# Recognition of Ribosome Production Factor 1 by a Helical Minibinder

A tyrosine, at once aromatic and able to hydrogen-bond, stands on the β-sheet of ribosome production factor 1. Around it the target offers a mixture of nonpolar and charged side chains, and a helix extends the site.

Target: PKRNISQIRNKQKRADAFIKMRKEQKKERIKLRKQRQQMREQLGKDAPPIEPAKTIDNRREKEDTMVLPDDVEVQLDEEDDEMASYFQRKTTPKILITTSDRPRSRTTRFLKELSEGLPNSHVFYRRALAIKNIIPQCLAKGFTDLVVVNEDRKTPNGILLCHLPDGPTAHFKISNVKLRKEIKNSAGPSEYQPEIILNNFGTRLGHTIGRMFASLFPHSPDFIGREVVTFHNQRDFIFYRHHRYIFRNEKRVGLQEIGPRFTMKLRSLQKGTFDSKFGEYEWIHKRHEMDTSRRRFHL

Starting binder: KINLNYYYRKYMSKLKELYKKLGTSKEIYDKYAARLFRVIIVGAIFGDSKEDEEKLEEQADKILEKFVESKKQ

Backbone model:
């Protein structure tokens, strides 16, 4: 039962009442989140747990599009969205990674390094086959996601991430690509399955994108391998990193980068699987100069 | 730029001391240890300024506060 704040005459008592009410609302929202989290408890339960949605909510300035940690409307939407099967542990990721026709060596190396960060991923060179023709074959073989790396001027410049069978499909422009050999003191990956860190995905769109990324990783990562793949959002630029952390003793930890290293910028989010001609867009990037009077961030 | 080991020792030891004093469950401790470690790791990977260090400290302190609050609830 909500107290009637407008009937409290003392300004100090009204402020205290508001603070107490917000704490109680927060407790109730945490309780609801715990009920849903029971289905997710098995994600790394023998090692530090990962709660992507919670880390998204705690690090950003609040805006109208920001999602509170226990927003009931978002929770209901996520229970039935296209990634719900994964989060209910009914499916596990199986990823096909492909490229444009006739990729150059830098792009093929990028695909290899990217696949090393996605444990159940399979690189397939589609050559001239259209994406629409590949999707039915992916479904027949049980793939849950399709990743298409585009190339321009002999370097990777875009990633299409298509969740299967019903989408959504996200298109990212990528930049600042560094392969493992271009990263000082880097090393190759282990055989262990990495965990994912999602940072700073606080809006409804950010939650959708974060869930698409999370669904690429197994429910039970091999924490003993100490590998992490990080998707860090800063001002709508998503920085991808792959590292191993090394405990030298109880008080010392080191980081060793594996790669690849790159930056992603979301260009569009399309309903359903990829359709270049008749796709129905949930979100599409508009030219930034049209919105320069506001410093708005969408993720 | 951001000193990974300084922040790792500082905040992980603070959490361990609080864990011993509060008698919280291992499950809750592990939850907050993971959150704290992730903040430290993200800071070490991406942070390179004084402002980034201040953000890390603010986030880490907030996590410790929430850990204390979780026991009192």
């Amino acid at each position: 039962p909500k107290r009637n704040i407008s009937q409290i005459r003392n300004k100090q008592k009204r402020a205290d009442a508001f603070i107490k009410m917000r704490k109680e609302q927060k407790k109730e929202r945490i309780k609801l989140r715990k009920q849903r989290q029971q289905m997710r408890e098995q994600l790394g339960k023998d090692a530090p747990p990962i709660e992507p949605a919670k880390t998204i909510d705690n690090r950003r300035e609040k805006e109208d599009t920001m999602v509170l940690p226990d927003d009931v409307e978002v929770q209901l939407d996520e229970e039935d969205d296209e990634m719900a099967s994964y989060f209910q542990r009914k499916t596990t990721p199986k990823i096909l990674i492909t490229t444009s026709d006739r990729p150059r060596s830098r792009t093929t190396r990028f695909l290899k390094e990217l696949s090393e960060g996605l444990p159940n991923s399979h690189v397939f060179y589609r050559r001239a086959l259209a994406i629409k023709n590949i999707i039915p074959q992916c479904l027949a073989k049980g793939f849950t996601d399709l990743v298409v790396v585009n190339e321009d001027r002999k370097t990777p410049n875009g990633i299409l991430l298509c969740h299967l069978p019903d989408g959504p499909t996200a298109h990212f422009k990528i930049s600042n690509v560094k392969l493992r050999k271009e990263i000082k003191n880097s090393a190759g990956p282990s055989e262990y399955q990495p965990e994912i860190i999602l940072n700073n995905f606080g809006t409804r769109l950010g939650h959708t994108i974060g869930r698409m990324f999370a669904s690429l990783f197994p429910h039970s990562p091999d924490f003993i391998g100490r590998e992490v793949v990080t998707f860090h959002n800063q001002r709508d630029f998503i920085f991808y990193r792959h590292h191993r952390y090394i405990f030298r003793n109880e008080k010392r930890v080191g980081l060793q980068e594996i790669g690849p290293r790159f930056t992603m910028k979301l260009r569009s989010l399309q309903k359903g699987t990829f359709d270049s001609k008749f796709g129905e867009y949930e979100w599409i990037h508009k030219r930034h100069e049209m919105d320069t009077s506001r410093r708005r961030f969408h993720l | 730029k951001i000193n990974l080991n300084y922040y790792y020792r500082k905040y992980m030891s603070k959490l361990k001391e609080l864990y011993k004093k509060l008698g919280t469950s291992k499950e809750i401790y592990d939850k907050y240890a993971a959150r704290l470690f992730r903040v430290i790791i993200v800071g070490a990977i991406f942070g390179d300024s004084k402002e980034d260090e201040e953000k890390l400290e603010e986030q880490a302190d907030k996590i410790l506060e929430k850990f204390v609050e979780s026991k009192k609830q």

That tyrosine, target Tyr245, meets Phe37 of the 73-residue, three-helix binder. Each round modifies the template, the best design so far. All structures and effects on binding are computed, and none is measured.

## Round 1: L4P/N5H/A34V

With L4P/N5H/A34V, the binder is predicted to fall far short of the template. Originally, binder Leu4 rests on target Val253 through Leu255, Asn5 hydrogen-bonds to the Val253 backbone, and Ala34 touches Pro49. The variant cannot be placed reliably, perhaps partly because proline disturbs the first helix.

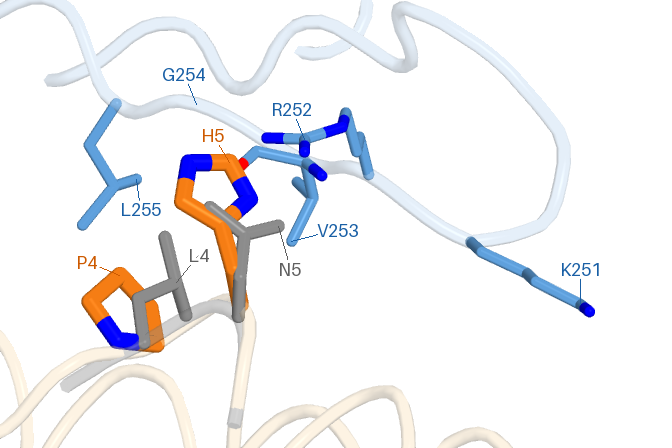
L4P and N5H are overlaid on the earlier pose, with old side chains gray, new ones orange and target Lys251 through Leu255 blue. The close-ups each come from a single predicted structure, whose polar contacts are dashed; only those that persist from model to model count as bonds in the text.

## Round 2: N5Q/F37M/K66N

Predicted affinity stays about level with N5Q/F37M/K66N, and the template stands. In a shifted pose, binder Gln5 keeps the backbone hydrogen bond and adds packing against target Arg252 and Val253. Met37 retains target Tyr245 but gives up Phe247 and Val253, so gains and losses may cancel. Position 66 has no lasting contact.

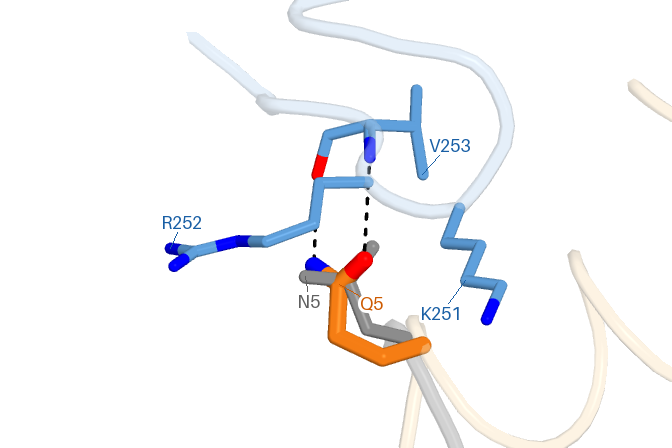
N5Q lies beside target Lys251, Arg252 and Val253.

## Round 3: L4S/I45N/K66L

Making L4S/I45N/K66L is expected to compromise binding severely. Two nonpolar binder residues that share target Leu255 become polar, and no dependable pose emerges. Lost hydrophobic packing is a plausible cause, though neither substitution is isolated.

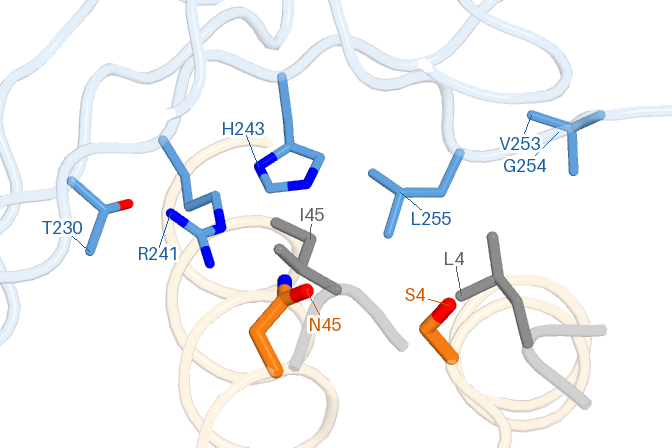
I45N and L4S appear with target Arg241, His243, Val253 and Leu255.

## Round 4: L4M/R35P/F37S

In the L4M/R35P/F37S variant, the modelled hold on the target is much weaker, and the binder's placement is uncertain. Met4 remains nonpolar, but Ser37 lacks the ring that lay against target Tyr245 and Phe247. Binder Arg35 had no regular partner, yet proline there could distort the second helix.

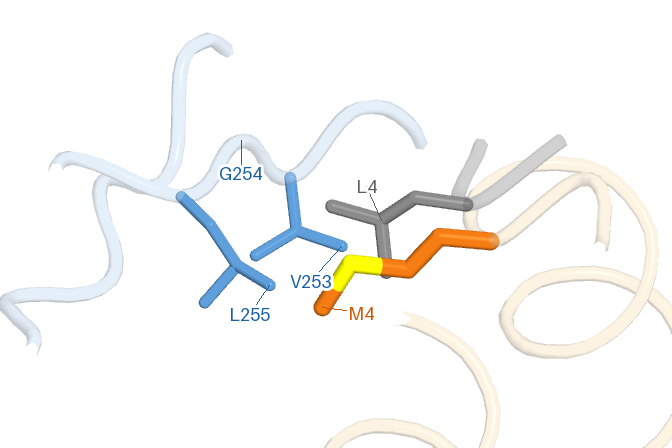
L4M is shown with target Val253, Gly254 and Leu255.

## Round 5: Y8F/E17K/E69D/K72L

Y8F/E17K/E69D/K72L has higher predicted affinity and becomes the template. The pose shifts, and binder Phe8, lacking tyrosine's hydroxyl, adds target Glu250 and Arg252 to its contacts with Phe247, Lys251 and Val253.

The binder's third helix now engages the target helix: Asp69 forms a salt bridge with target Arg36, while Leu72 lies against Gln35, Arg36 and Met39. Binder Leu18 and Lys21 reach target Leu43, though Lys17 only grazes Asp46. The broader interface may explain the gain, which cannot be assigned to one substitution.

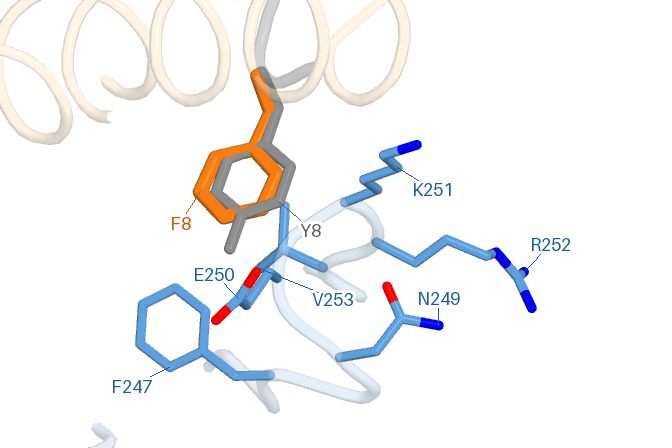
Y8F appears near target Phe247 and Glu250 through Val253, with the old binder overlaid on the new pose.

## Round 6: I2L/F37M/E58R

With I2L/F37M/E58R, the binder is predicted to outperform the template, and all three are carried forward. Flexible Met37 keeps target Tyr245 and Phe247 while releasing Val253, and binder Ile41 gains Tyr245. Leu2 and Arg58 make no persistent contact. Because F37M also appeared in the neutral second round, any benefit from it may depend on context.

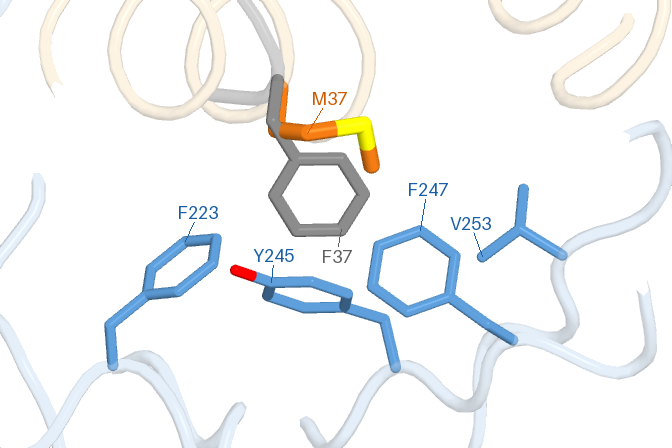
F37M sits among target Phe223, Tyr245, Phe247 and Val253.

## Round 7: R9F/F46L/E54R

Computed affinity drops sharply with R9F/F46L/E54R. Binder Phe46 spans target His232, Phe239 and Arg241, whereas leucine reaches only His232. Position 9 still touches target Lys251 and position 54 remains unengaged, so the missing ring is the likeliest cause.

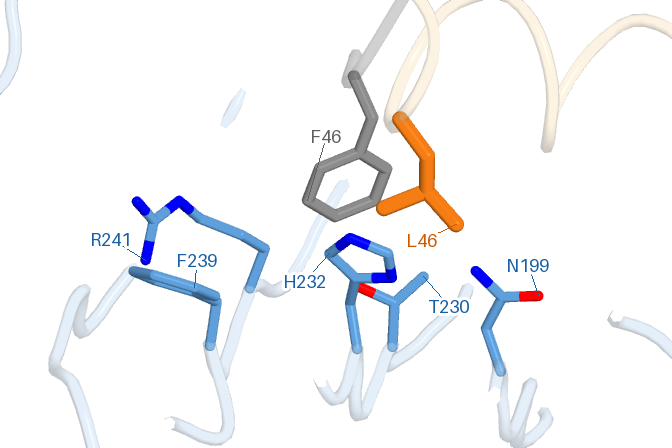
F46L is shown with target His232, Phe239 and Arg241.

## Round 8: A34S/R35F/K66I

Making A34S/R35F/K66I is expected to leave binding much as it is. Binder Ser34 gains a hydrogen bond to target Glu195, Phe35 settles against Phe223, and Ile66 stays off the interface. The added contacts bring no evident benefit, and the template stands.

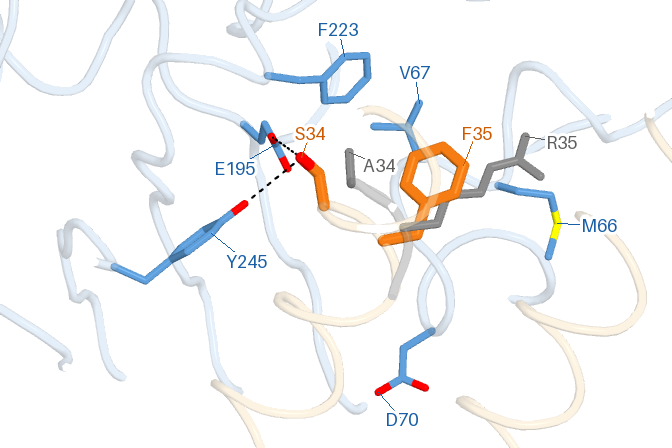
R35F and A34S appear near target Glu195 and Phe223.

## Round 9: N5Q/L56I/K66E

In the N5Q/L56I/K66E variant, the predicted hold is weaker. Binder Gln5 preserves the hydrogen bond to target Val253, and positions 56 and 66 have no stable partners. Binder Leu4 loses target Leu255, but other contacts form, so the interface offers no clear explanation.

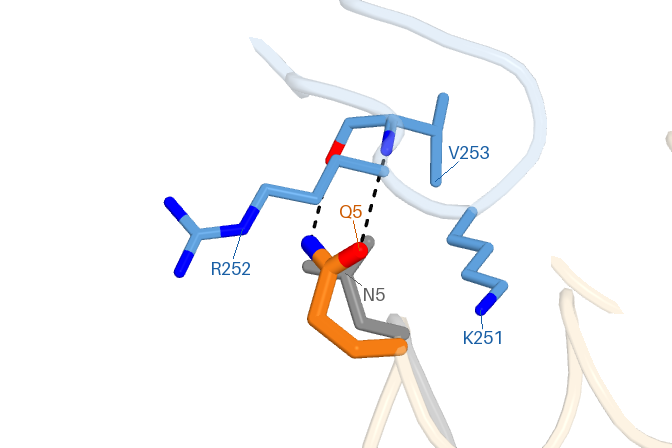
N5Q is drawn with target Lys251, Arg252 and Val253.

## Round 10: L4R/K17A/L22M

L4R/K17A/L22M has lower computed affinity than the template. Binder Arg4 hydrogen-bonds to the target Val253 backbone but brings charge to a nonpolar patch. Met22 merely brushes target Leu43, where leucine engaged both Met39 and Leu43. Either could be costly, while position 17 remains marginal.

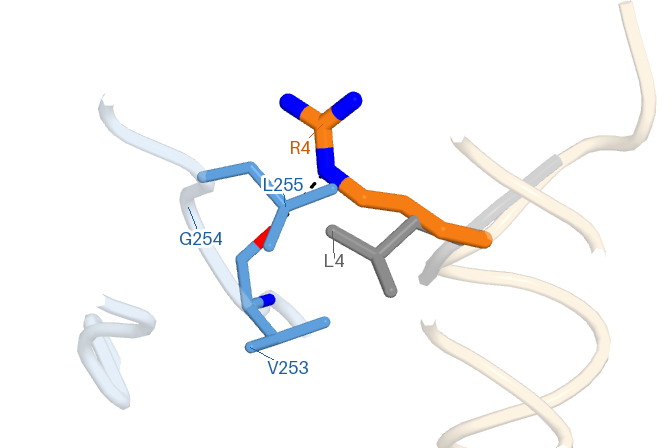
L4R lies beside target Val253, Gly254 and Leu255.

## Round 11: R35K/I41V/D69S

With R35K/I41V/D69S, the binder is predicted to underperform the template. Ser69 forfeits the salt bridge to target Arg36, and binder Arg38 loses its bridge to Glu195. Since Val41 keeps target Tyr245 and adds Ile197, and position 35 stays unengaged, lost charge pairing seems the better explanation.

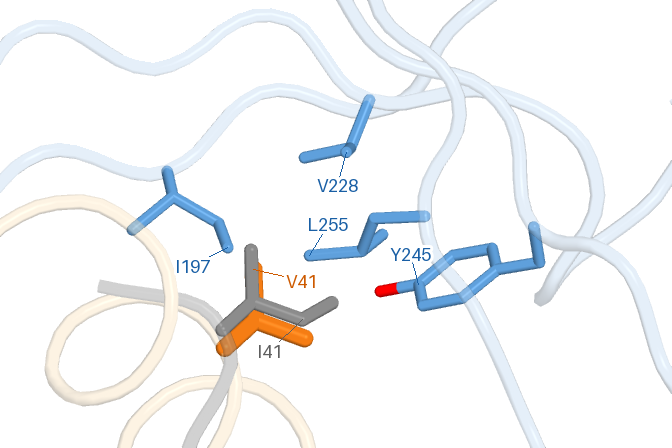
I41V sits among target Ile197, Val228, Tyr245 and Leu255.

## Round 12: K21M/R38Y/I45H/R58L

Predicted affinity falls steeply with K21M/R38Y/I45H/R58L, and no trustworthy pose is found. In the template, binder Lys21 pairs with target Asp46, and Arg38 with Glu195. Both positive charges disappear, while histidine replaces an isoleucine nestled against target His243 and Leu255. These effects cannot be separated.

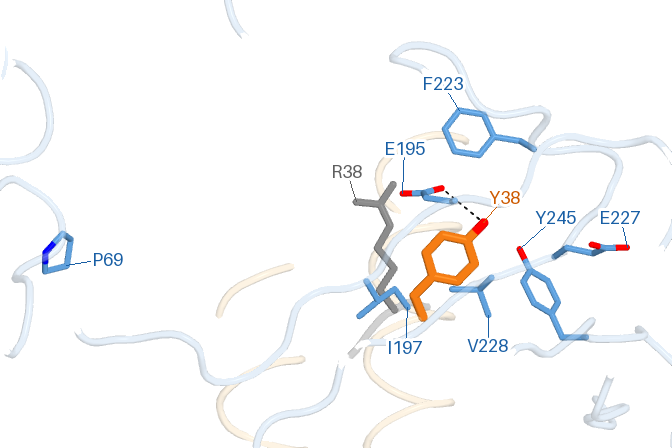
R38Y appears with target Glu195, Ile197 and Phe223.

## Round 13: F46Y/E65A/L72V

Making F46Y/E65A/L72V is expected to leave binding essentially untouched, so the template stays. Binder Tyr46 preserves the ring's contacts and adds hydrogen bonds to target Thr230 and the Phe239 backbone, which may only repay the cost of stripping water from its hydroxyl. Ala65 rests on target Pro48, while the shorter Val72 loses Met39.

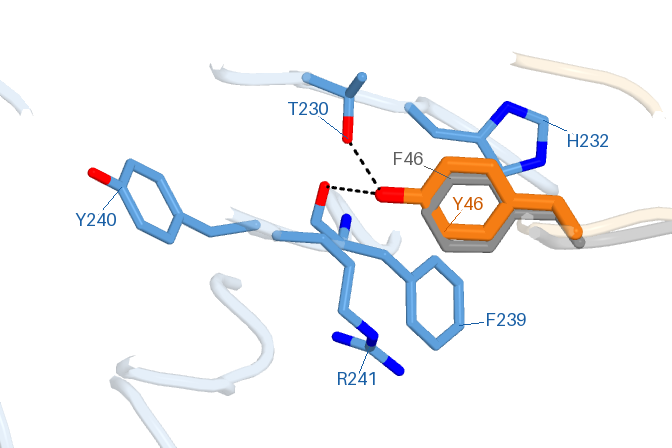
F46Y is shown with target Thr230, His232, Phe239 and Arg241.

## Round 14: I45T/E57D/L72M

In the I45T/E57D/L72M variant, the modelled hold is stronger, and it becomes the template. Binder Met72 keeps target Gln35, Arg36 and Met39, Thr45 only skims the sheet where isoleucine packed, and Asp57 has no partner. Binder Met37 regains target Val253 as Leu4 loses Leu255. Methionine may fit the target helix better, but the contacts do not establish this.

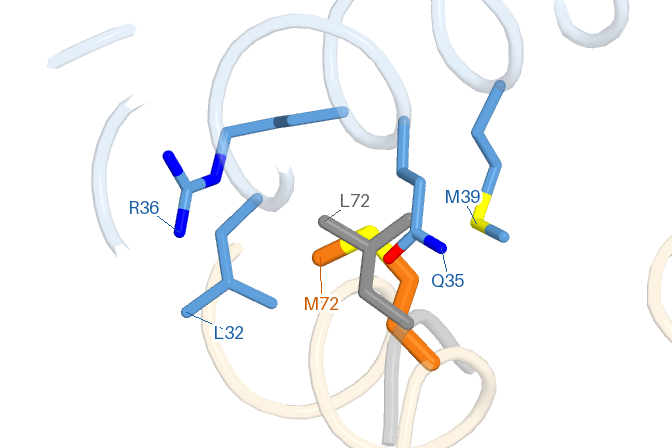
L72M lies near target Leu32, Gln35, Arg36 and Met39.

## Round 15: M37W/F46T/K62R

M37W/F46T/K62R has far lower predicted affinity than the template. Binder Thr46, like leucine earlier, retains only target His232, again suggesting that the ring matters. Trp37 hydrogen-bonds to target Tyr245, but binder Ile41 loses its contact there. Arg62 leaves a positive charge close to target Lys54.

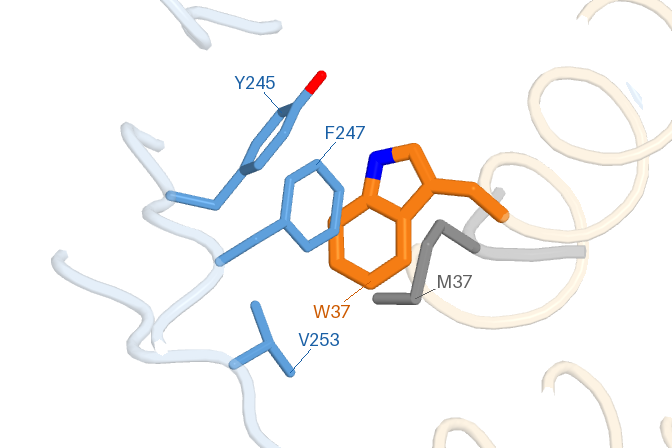
M37W appears with target Tyr245, Phe247 and Val253.

## Round 16: F8V/A34S/R38E/Q59E

With F8V/A34S/R38E/Q59E, the binder is predicted to trail the template by a wide margin. The small Val8 loses target Phe247, Glu250 and Arg252, and Glu38 cannot form a salt bridge with the equally negative target Glu195. Both are likelier causes than A34S, tolerated earlier, or the peripheral Q59E.

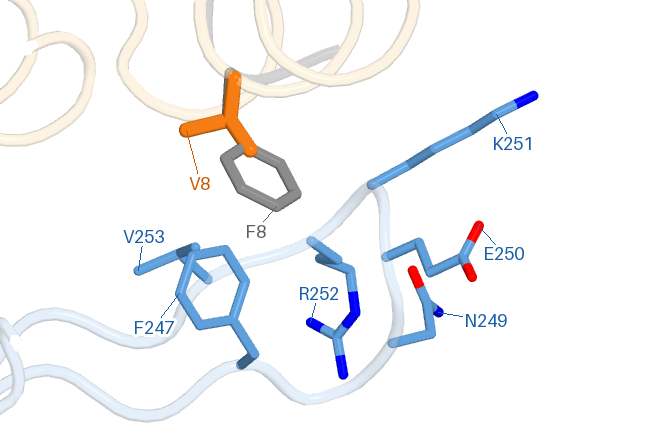
F8V is drawn with target Phe247 and Asn249 through Val253.

## The resulting design

The best design comes from round 14 and is predicted to bind far better than the start. It carries I2L/Y8F/E17K/F37M/I45T/E57D/E58R/E69D/K72M.

Final binder: KLNLNYYFRKYMSKLKKLYKKLGTSKEIYDKYAARLMRVIIVGATFGDSKEDEEKLDRQADKILEKFVDSKMQ

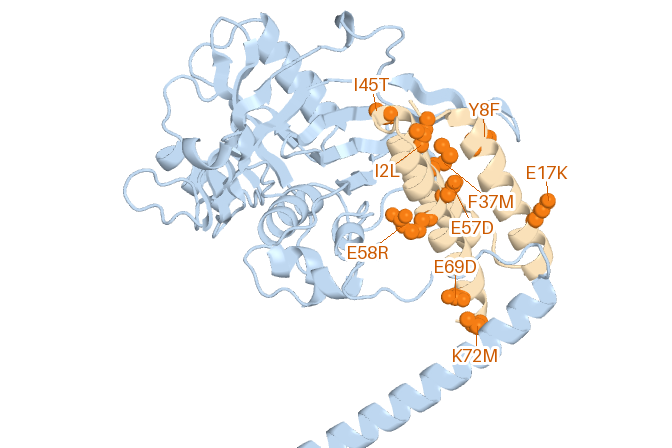
The final complex shows the target in pale blue and the binder in pale orange, with substituted side chains as orange spheres.

## What the target favors

The predictions favor aromatic rings at two binder positions: phenylalanine at 8, against target Phe247 and the adjoining loop, and phenylalanine or tyrosine at 46, against His232, Phe239 and Arg241. Between them, nonpolar Met37 and Ile41 cover target Tyr245, while Leu4 packs against target Val253 and Asn5 hydrogen-bonds to its backbone.

They also favor engaging the target helix, with leucine at binder position 22 and methionine or leucine at 72 reaching target Met39. Complementary charges complete the interface: binder Lys21, Arg38 and Asp69 pair with target Asp46, Glu195 and Arg36, respectively.

Because substitutions came in groups, each preference is an inference. On that basis, the predictions discourage helical prolines, nonaromatic residues at 8 or 46, polar replacements for Leu4, and broken salt bridges. Position 45 accommodates β-branched isoleucine or threonine, whereas asparagine and histidine appear only in much poorer variants. An extra hydrogen bond alone is no assurance of better predicted binding.